# An antibody Fv against a bacterial YCII-related protein

The target was a bacterial YCII-related domain-containing protein, possibly one domain of a longer chain.

Target sequence: MSTVYIVILTYIKPLEEIDAAIPAHVEWLKKGYSEGIFLASGRRIPRNGGVILAKCESFASLEERLREDPFQVLKLATAEIIPFEPSMKTELLDSVF

Starting Fv: VH: QVQLQESGPGLVKPSETLSLTCTVSGFSISGHAWHWVRQAPGKGLEWLGVIVGKNGTLYNTPFTSRLTISVDTSKNQFSLKLSSVTAADTAVYYCARSQHSALLHWGQGTLVTVSS VL: EIVLTQSPDFQSVTPKEKVTITCRASQSDSGKLHWYQQKPDQSPKLLIKHISTLESGIPSRFSGSGSGTDFTLTINSLEAEDAATYYCQQNGKTHDTFGQGTKLEIK

Folding the sequences together gives this model.
Amino acid sequence: MSTVYIVILTYIKPLEEIDAAIPAHVEWLKKGYSEGIFLASGRRIPRNGGVILAKCESFASLEERLREDPFQVLKLATAEIIPFEPSMKTELLDSVF
Amino acid sequence: QVQLQESGPGLVKPSETLSLTCTVSGFSISGHAWHWVRQAPGKGLEWLGVIVGKNGTLYNTPFTSRLTISVDTSKNQFSLKLSSVTAADTAVYYCARSQHSALLHWGQGTLVTVSS
Amino acid sequence: EIVLTQSPDFQSVTPKEKVTITCRASQSDSGKLHWYQQKPDQSPKLLIKHISTLESGIPSRFSGSGSGTDFTLTINSLEAEDAATYYCQQNGKTHDTFGQGTKLEIK
């Protein structure tokens, strides 16, 4: 049984500062995808942050990964990690988690 | 082996711009966070700022109007410019790389003296 | 801004003694306090990250502890080579800050 994580990012700086860091943030995301940790991510609606769906071996290892996020390094966003155990899902997600 | 080396003029006149470069070897500058820290003679460490990627910067509050940190990926370097310097800016300047928010790799430091 | 106040500013110590250095933050922040050692004419060196995690290659006589606003670096059996200035650092909400330093000298 695997724990799945929802990471909620909330911007705390003006959007122009966020935009300046987006290229670095995306490179950080790509590393998480290539390592199989990140499953999906996107902007919140309205644009006040982002969401990341992750499958990670522990809460602590995900926290360590988030410390490398340019949005965290630059104090541009707060991050909330919500762990959950999927008890109901569509069959399409059986190969994912 | 990661090495960081500061370089630049050791003497700067008051009101001019202090300019330093940190040359990084053993690591690509991309994908990491790069810091400047200074230490006035006989004093403690003072964090100046950080750059991530090409344009993501964060500066210590007293320096927000005077400090610019930039990256040159083709030379694997990042740089500091501090404008309108006074004698209070005389210090050893260190470049550093952070990992998981801690400053893990440090340059040797370079003394910059602000004097007429 | 988070102000870090170290105590003591200076301590003259005897080899093999247990030494304790404190760092007090002006407000609480989550688990981002680090300790550095700086010997004369050298760059700072990371000793302990995230309050209590010893950096690779650092002797086990060094340890860190604390929570909330109060943090401690301990050297359990001081050696002569530990004569240095020690700094705490916190990754605050707006920017990073260092404590003012604690200088240890050997008697």

The site comprised the target's helical residues Ala20, Ala24, Arg67, Glu68, Pro70, Val73 and Leu74, with Lys13 and Lys75 in loops. All structures were computed, and their consequences for binding were estimated rather than measured.

Below, binder residues carry VH or VL, and residues without a chain label belong to the target. Numbering is sequential along each chain. Each round modified the incumbent, the best design so far, and its mutations were carried forward only if they improved on it.

## CDR-H2 and the light-chain loops

Round 1 combined VH T57F and VL N91W. VH Thr57 had only grazed Leu74, as VL Asn91 had Lys75. Introducing the pair was predicted to leave binding about intact, so the starting design stayed. VL Trp91 lay against Val73 and Lys75, while VH Phe57 remained peripheral. The added aromatic contact brought no evident net benefit.

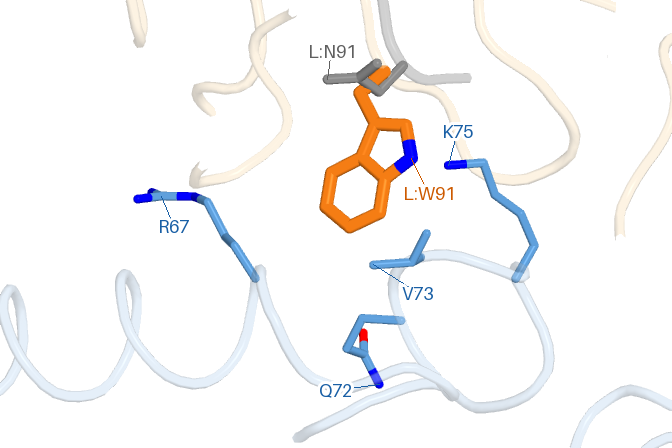
VL N91W with Arg67, Gln72, Val73 and Lys75, showing the old side chain in gray, the new one in orange and target residues in blue. Here and below, any dashes link polar atoms that lie close in one sampled model; a bond that most other predictions lack is treated as absent in the text.

Round 2 tried VH L58Y with VL H50Y and G92E. VH Leu58 had rested on Leu74 and Lys75, VL His50 on Arg67, and the VL Gly92 backbone had hydrogen-bonded to Lys75. Against the incumbent, the variant lost heavily on predicted affinity. It could not be placed reliably on the target. Enlarging three contact residues together may have crowded the interface.

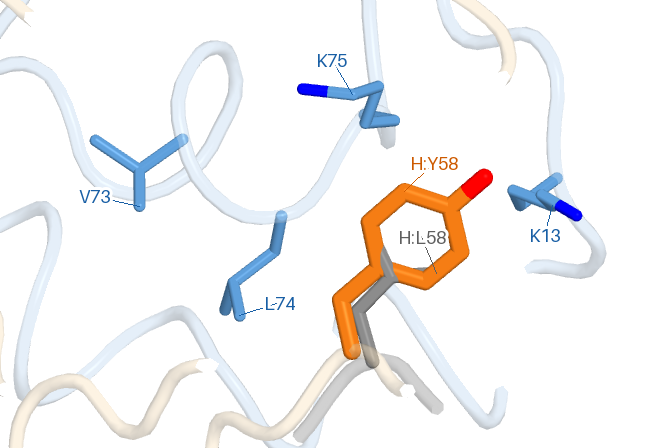
VH L58Y with target Lys13, Val73, Leu74 and Lys75.

Round 3 made VH N55K and G56W, where the asparagine had leaned on Ala20 and the glycine had brushed Ala20 and Leu74. The mutant's modeled binding was greatly diminished. No dependable pose emerged, so poor accommodation of two large neighboring side chains was only a possible explanation.

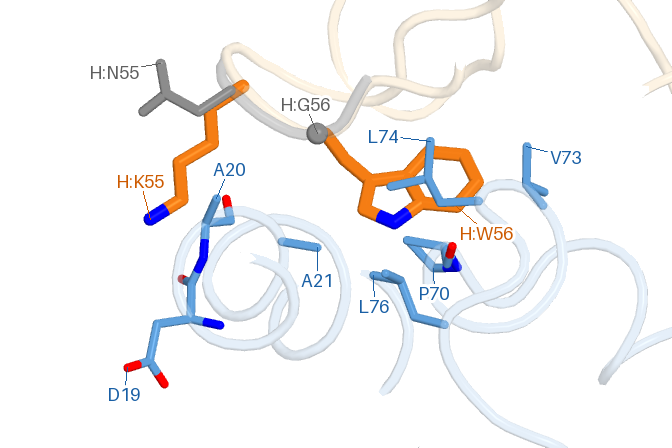
VH G56W and N55K laid onto the incumbent's pose, near Ala20, Ala21 and Leu74.

Round 4 paired VH T57W, at the fringe of Leu74, with VH H100N. The histidine had contacted and hydrogen-bonded to Glu64 and Glu68, and its backbone had also bonded to Glu68. Variant and incumbent were predicted to bind about the same. The pose, however, was different: VH Trp57 made a backbone hydrogen bond to Lys30, and VH Asn100 skimmed Glu35, Ile37 and Lys55. The tie therefore said little about either mutation at the original site.

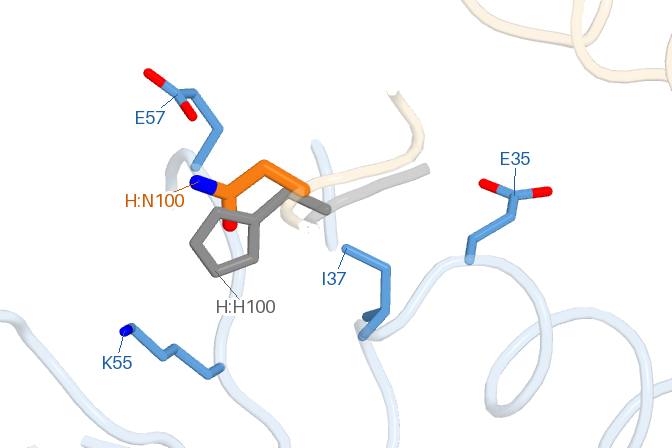
VH H100N with Glu35, Ile37, Lys55 and Glu57, the old binder laid onto the new pose.

Round 5 brought VH I29L, N55D and T57P. VH Ile29 had no steady target contact, VH Asn55 had met Ala20, and VH Thr57 had just reached Leu74. The model suggested that these left affinity far lower, and it gave no trustworthy pose. A carboxylate beside nonpolar Ala20, or proline's constraint on the loop, could have been responsible.

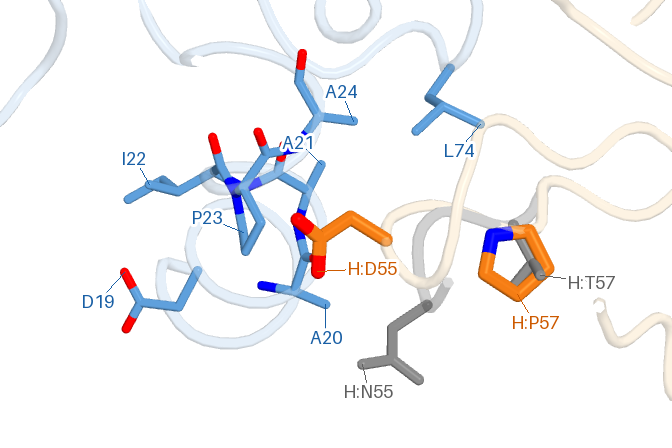
VH N55D and T57P laid onto the incumbent's pose, near Asp19, Ala20, Ala24 and Leu74.

Round 6 tested VH G56L and VL H95L. The glycine had lightly touched Ala20 and Leu74, and the histidine Lys75. Introducing both leucines was expected to leave binding roughly unchanged, and neither was kept. VH Leu56 settled against Ala20, Ala21 and Leu74, while VL Leu95 had no steady contact. Elsewhere, VH His100 reached Arg67, VL His50 hydrogen-bonded to it, and VL Lys93 met Thr78. VH Asn55 lost its packing against Ala20, which may have offset these gains.

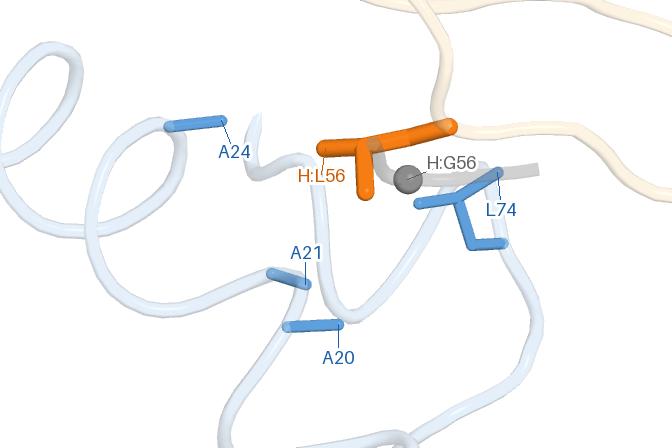
VH G56L with target Ala20, Ala21, Ala24 and Leu74.

## The heavy chain at Glu68 and the nonpolar patch

Round 7 joined VH H100G to VL K93P. VH His100 had engaged Glu64 and Glu68 through packing and hydrogen bonds, whereas VL Lys93 had scarcely reached Lys75. Against the incumbent, this variant won on predicted affinity and took its place. VH Gly100 retained only the backbone hydrogen bond to Glu68, and VL Pro93 stayed marginal. The histidine side chain was apparently dispensable. Proline may have steadied CDR-L3 or relieved repulsion near Lys75, but the two mutations were not separated.

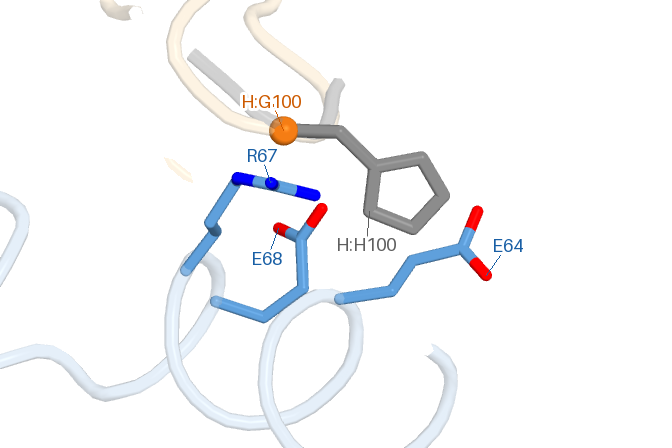
VH H100G with target Glu64, Arg67 and Glu68.

Round 8 made VH V52Y and N55L. The valine had sat on the nonpolar patch of Pro70, Val73 and Leu74, and the asparagine on Ala20. The mutant's computed binding was sharply diminished, with no reliable pose. Tyrosine may have been too large for the valine's place, though the change beside Ala20 could also have mattered.

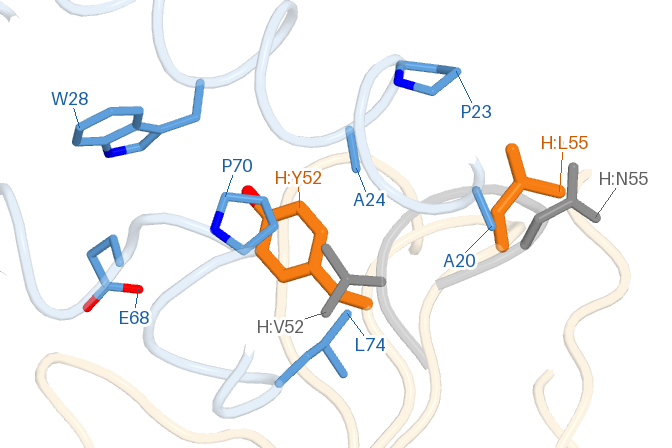
VH V52Y and N55L with target residues including Ala20, Ala24, Pro70 and Leu74.

Round 9 combined VH G53L, where glycine had grazed Ala24, with VL H50D, where histidine had lain against Arg67. Compared with the incumbent, the variant was predicted to bind far more weakly. VH Leu53 contacted Pro23 and Ala24, and VL Asp50 formed a salt bridge with Arg67 but also came close to Glu64. Repulsion between the carboxylates, or loss of glycine's backbone freedom, may have outweighed the new contacts.

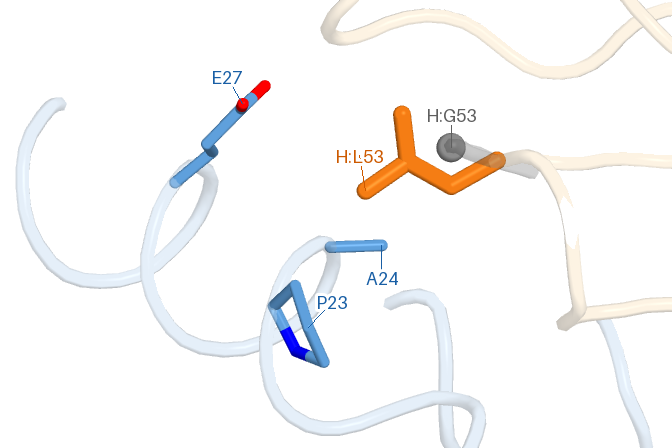
VH G53L with target Pro23, Ala24 and Glu27.

Round 10 tried VH V52W and L58T, replacing the valine on Pro70, Val73 and Leu74 and the leucine on Leu74 and Lys75. The pair appeared to leave modeled affinity much lower. VH Trp52 added contact with Ala24, and VH Thr58 hydrogen-bonded to the Leu74 backbone while still meeting Lys75, but the pose shifted. The bulky indole may have displaced the loop, and threonine offered Leu74 less nonpolar surface.

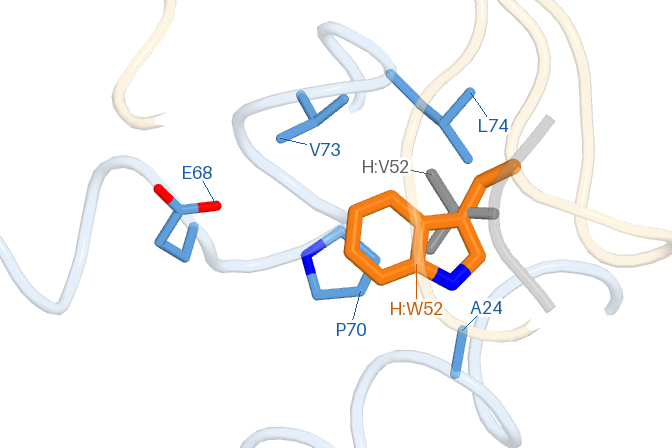
VH V52W with target Ala24, Glu68, Pro70, Val73 and Leu74.

Round 11 introduced VH V52I, G53M and T57H. The valine had covered the nonpolar patch, while the glycine and threonine had brushed Ala24 and Leu74, respectively. These mutations were predicted to lower binding severely, and the complex could not be modeled with confidence. Isoleucine was a modest change, so the cost could well have come from its companions, such as the loss of VH Gly53.

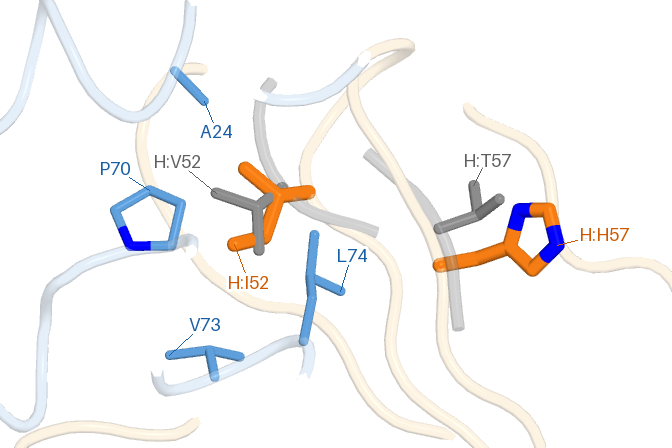
VH V52I and T57H with target Ala24, Pro70, Val73 and Leu74.

Round 12 made VH G56T, T57A and G100M. VH Gly56 had skimmed Ala20 and Leu74, VH Thr57 had skimmed Leu74, and VH Gly100 had bonded to Glu68 through its backbone. Against the incumbent, the variant lost on predicted affinity. VH Thr56 hydrogen-bonded to the Ala20 backbone and met Ala21 and Leu74, while VH Ala57 stayed peripheral. VH Met100 kept the backbone bond and added packing against Glu64 and Arg67. These richer contacts did not explain the loss, although covering charged groups with methionine might have been costly.

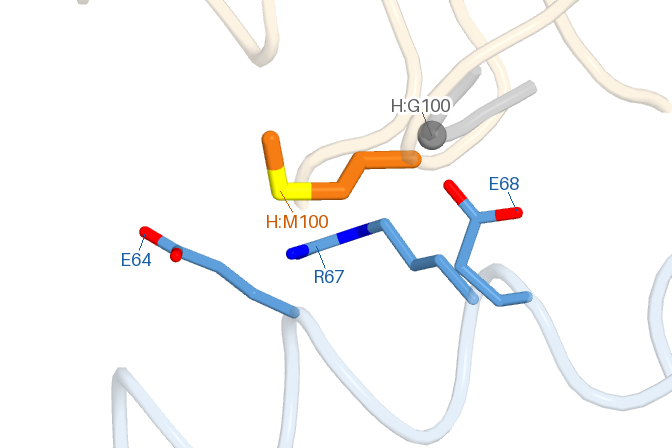
VH G100M with target Glu64, Arg67 and Glu68.

## The loops around Lys75 and Arg67

Round 13 combined VH V50Y and G56R with VL G92D. In this incumbent, VH Val50 had only grazed Val73 and Leu74, and VH Gly56 had grazed Ala20 and Leu74. VL Gly92 had held Lys75 by a backbone hydrogen bond. The mutant's expected binding was greatly diminished, and no credible pose was found. Crowding near Leu74 or distortion of the CDR-L3 backbone was plausible. As in round 2, an acid at VL 92 did not rescue the combination despite the nearby lysine.

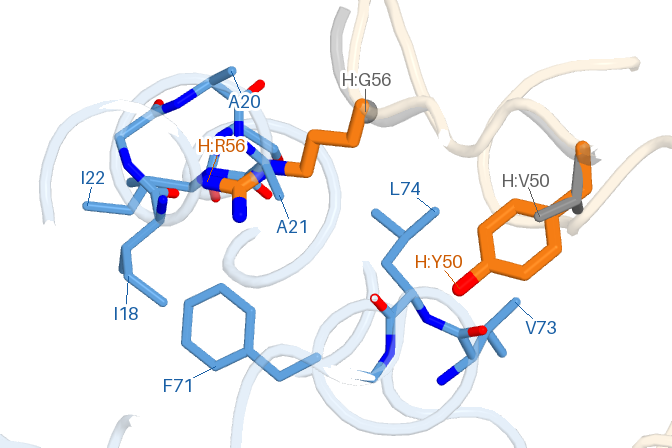
VH G56R and V50Y laid onto the incumbent's pose, near Ala20, Val73, Leu74 and Lys75.

Round 14 tested VL S30N and H95V. The serine had no steady target contact, and the histidine had only a glancing one with Lys75. The pair was predicted to bind more tightly than the incumbent and was carried forward. VL Asn30 still lacked a steady contact, and VL Val95 only brushed Lys75, so the contacts did not account for the gain. An effect on loop shape was possible.

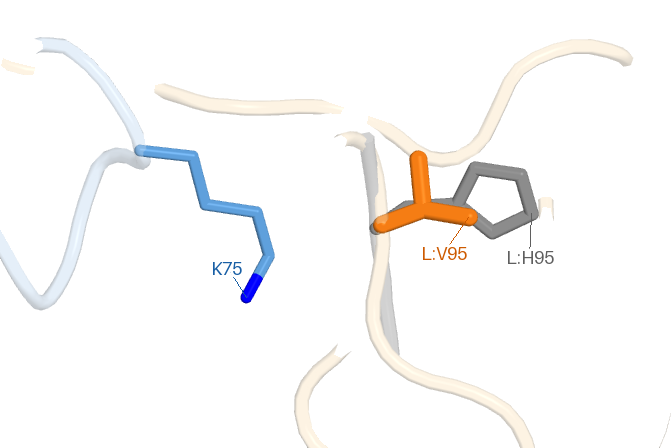
VL H95V with target Lys75.

Round 15 paired VH Q99V with the reversion VL P93K. The glutamine had lightly touched Glu68, and the proline Lys75. The calculation suggested that the pair left affinity lower. Both replacements made the same faint contacts as before. The result was consistent with a useful proline in round 7, but placing valine near charged Glu68 could also have contributed.

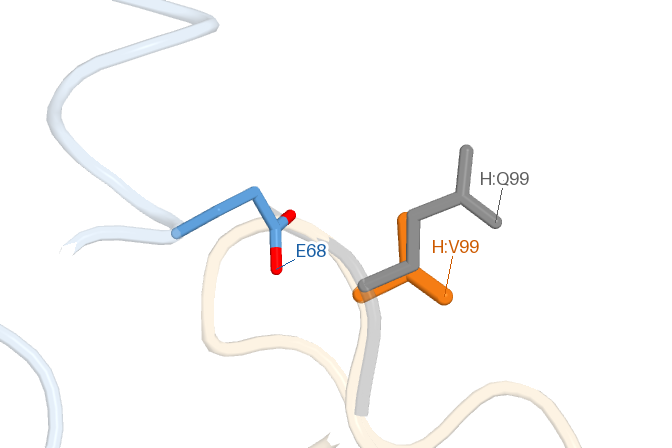
VH Q99V with target Glu68.

Round 16 paired the reversion VH G100H with VL V95D. The glycine had supplied the backbone bond to Glu68, and the valine had grazed Lys75. Introducing them was predicted to lower binding. VH His100 kept that bond and lay against Glu64 and Glu68 without its earlier side-chain hydrogen bonds, and VL Asp95 made no salt bridge with Lys75. Either polar group may have given up hydration without adequate compensation.

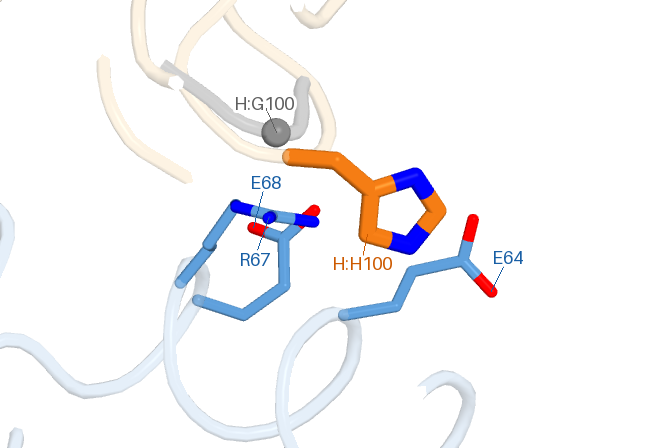
VH G100H with target Glu64, Arg67 and Glu68.

Round 17 made VH S101G with VL G31N and I51T, all at positions without steady target contact. Against the incumbent, the variant won on computed affinity, and all three were kept. VL Asn31 now just reached Arg67, while the other two still made no steady contact. So faint a contact hardly explained the gain, which may have come from changes in loop conformation.

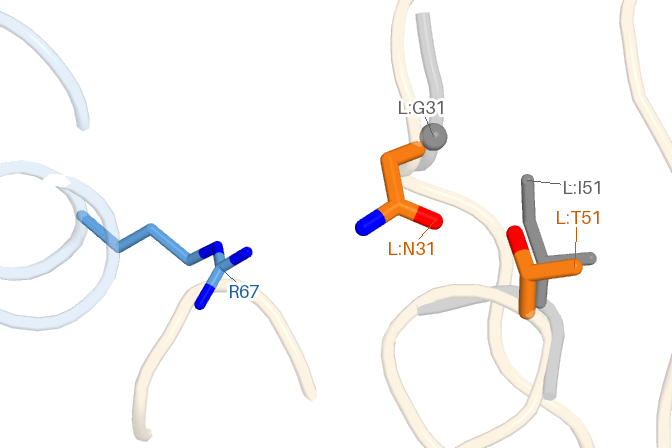
VL G31N and I51T with target Arg67.

Round 18 tried VL H50D and D96E. The histidine had rested against Arg67, and the aspartate had formed a salt bridge with Lys75. The mutant's predicted binding was diminished, even though VL Asp50 formed a salt bridge with Arg67 and VL Glu96 preserved the one with Lys75. As in round 9, charge pairing may have been a poor substitute for histidine's ring, or the longer glutamate may have fitted less comfortably.

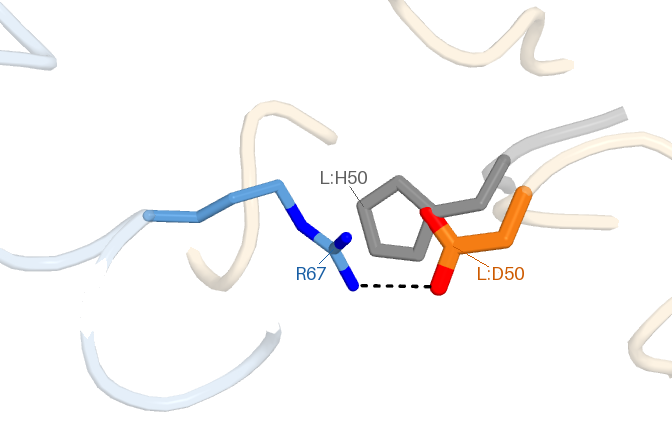
VL H50D with target Arg67.

## The interface as a whole

The best design came from round 17 and was predicted to bind far better than the start. It carried VH H100G and S101G, with VL S30N, G31N, I51T, K93P and H95V.

Final Fv: VH: QVQLQESGPGLVKPSETLSLTCTVSGFSISGHAWHWVRQAPGKGLEWLGVIVGKNGTLYNTPFTSRLTISVDTSKNQFSLKLSSVTAADTAVYYCARSQGGALLHWGQGTLVTVSS VL: EIVLTQSPDFQSVTPKEKVTITCRASQSDNNKLHWYQQKPDQSPKLLIKHTSTLESGIPSRFSGSGSGTDFTLTINSLEAEDAATYYCQQNGPTVDTFGQGTKLEIK

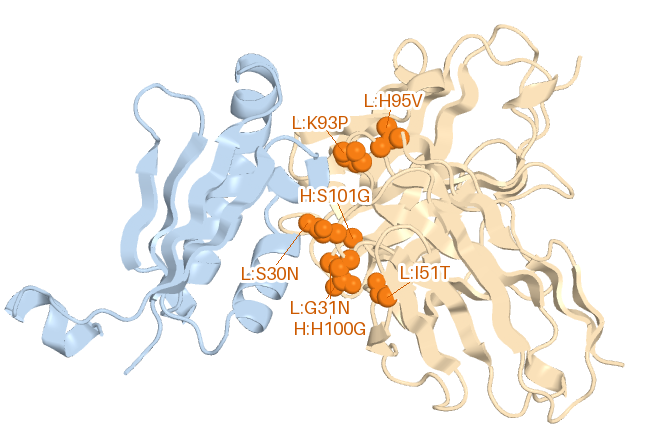
The final complex, with the target in pale blue, the binder in pale orange and side chains that differ from the start as orange spheres.

The predictions favored a confidently modeled core inherited from the start. Aliphatic side chains of moderate size suited the nonpolar surface: VH Val52 on Pro70, Val73 and Leu74, and VH Leu58 on Leu74 and Lys75. Neutral VH Asn55 met Ala20, and the VL His50 ring met Arg67. Lys75 was held by the short carboxylate of VL Asp96 and the backbone of VL Gly92, while the backbone of VH Gly100 sufficed at Glu68.

They disfavored combinations that put aromatics at VH 52, enlarged VH Gly53, replaced VH Asn55 or VH Leu58, or placed acids at VL 50 or 92. Because mutations always came in groups, each of these preferences remained an inference. Overall, the predictions favored preserving the core, keeping VH 100 small and adjusting the surrounding loops over adding bulk or charge to gain contacts.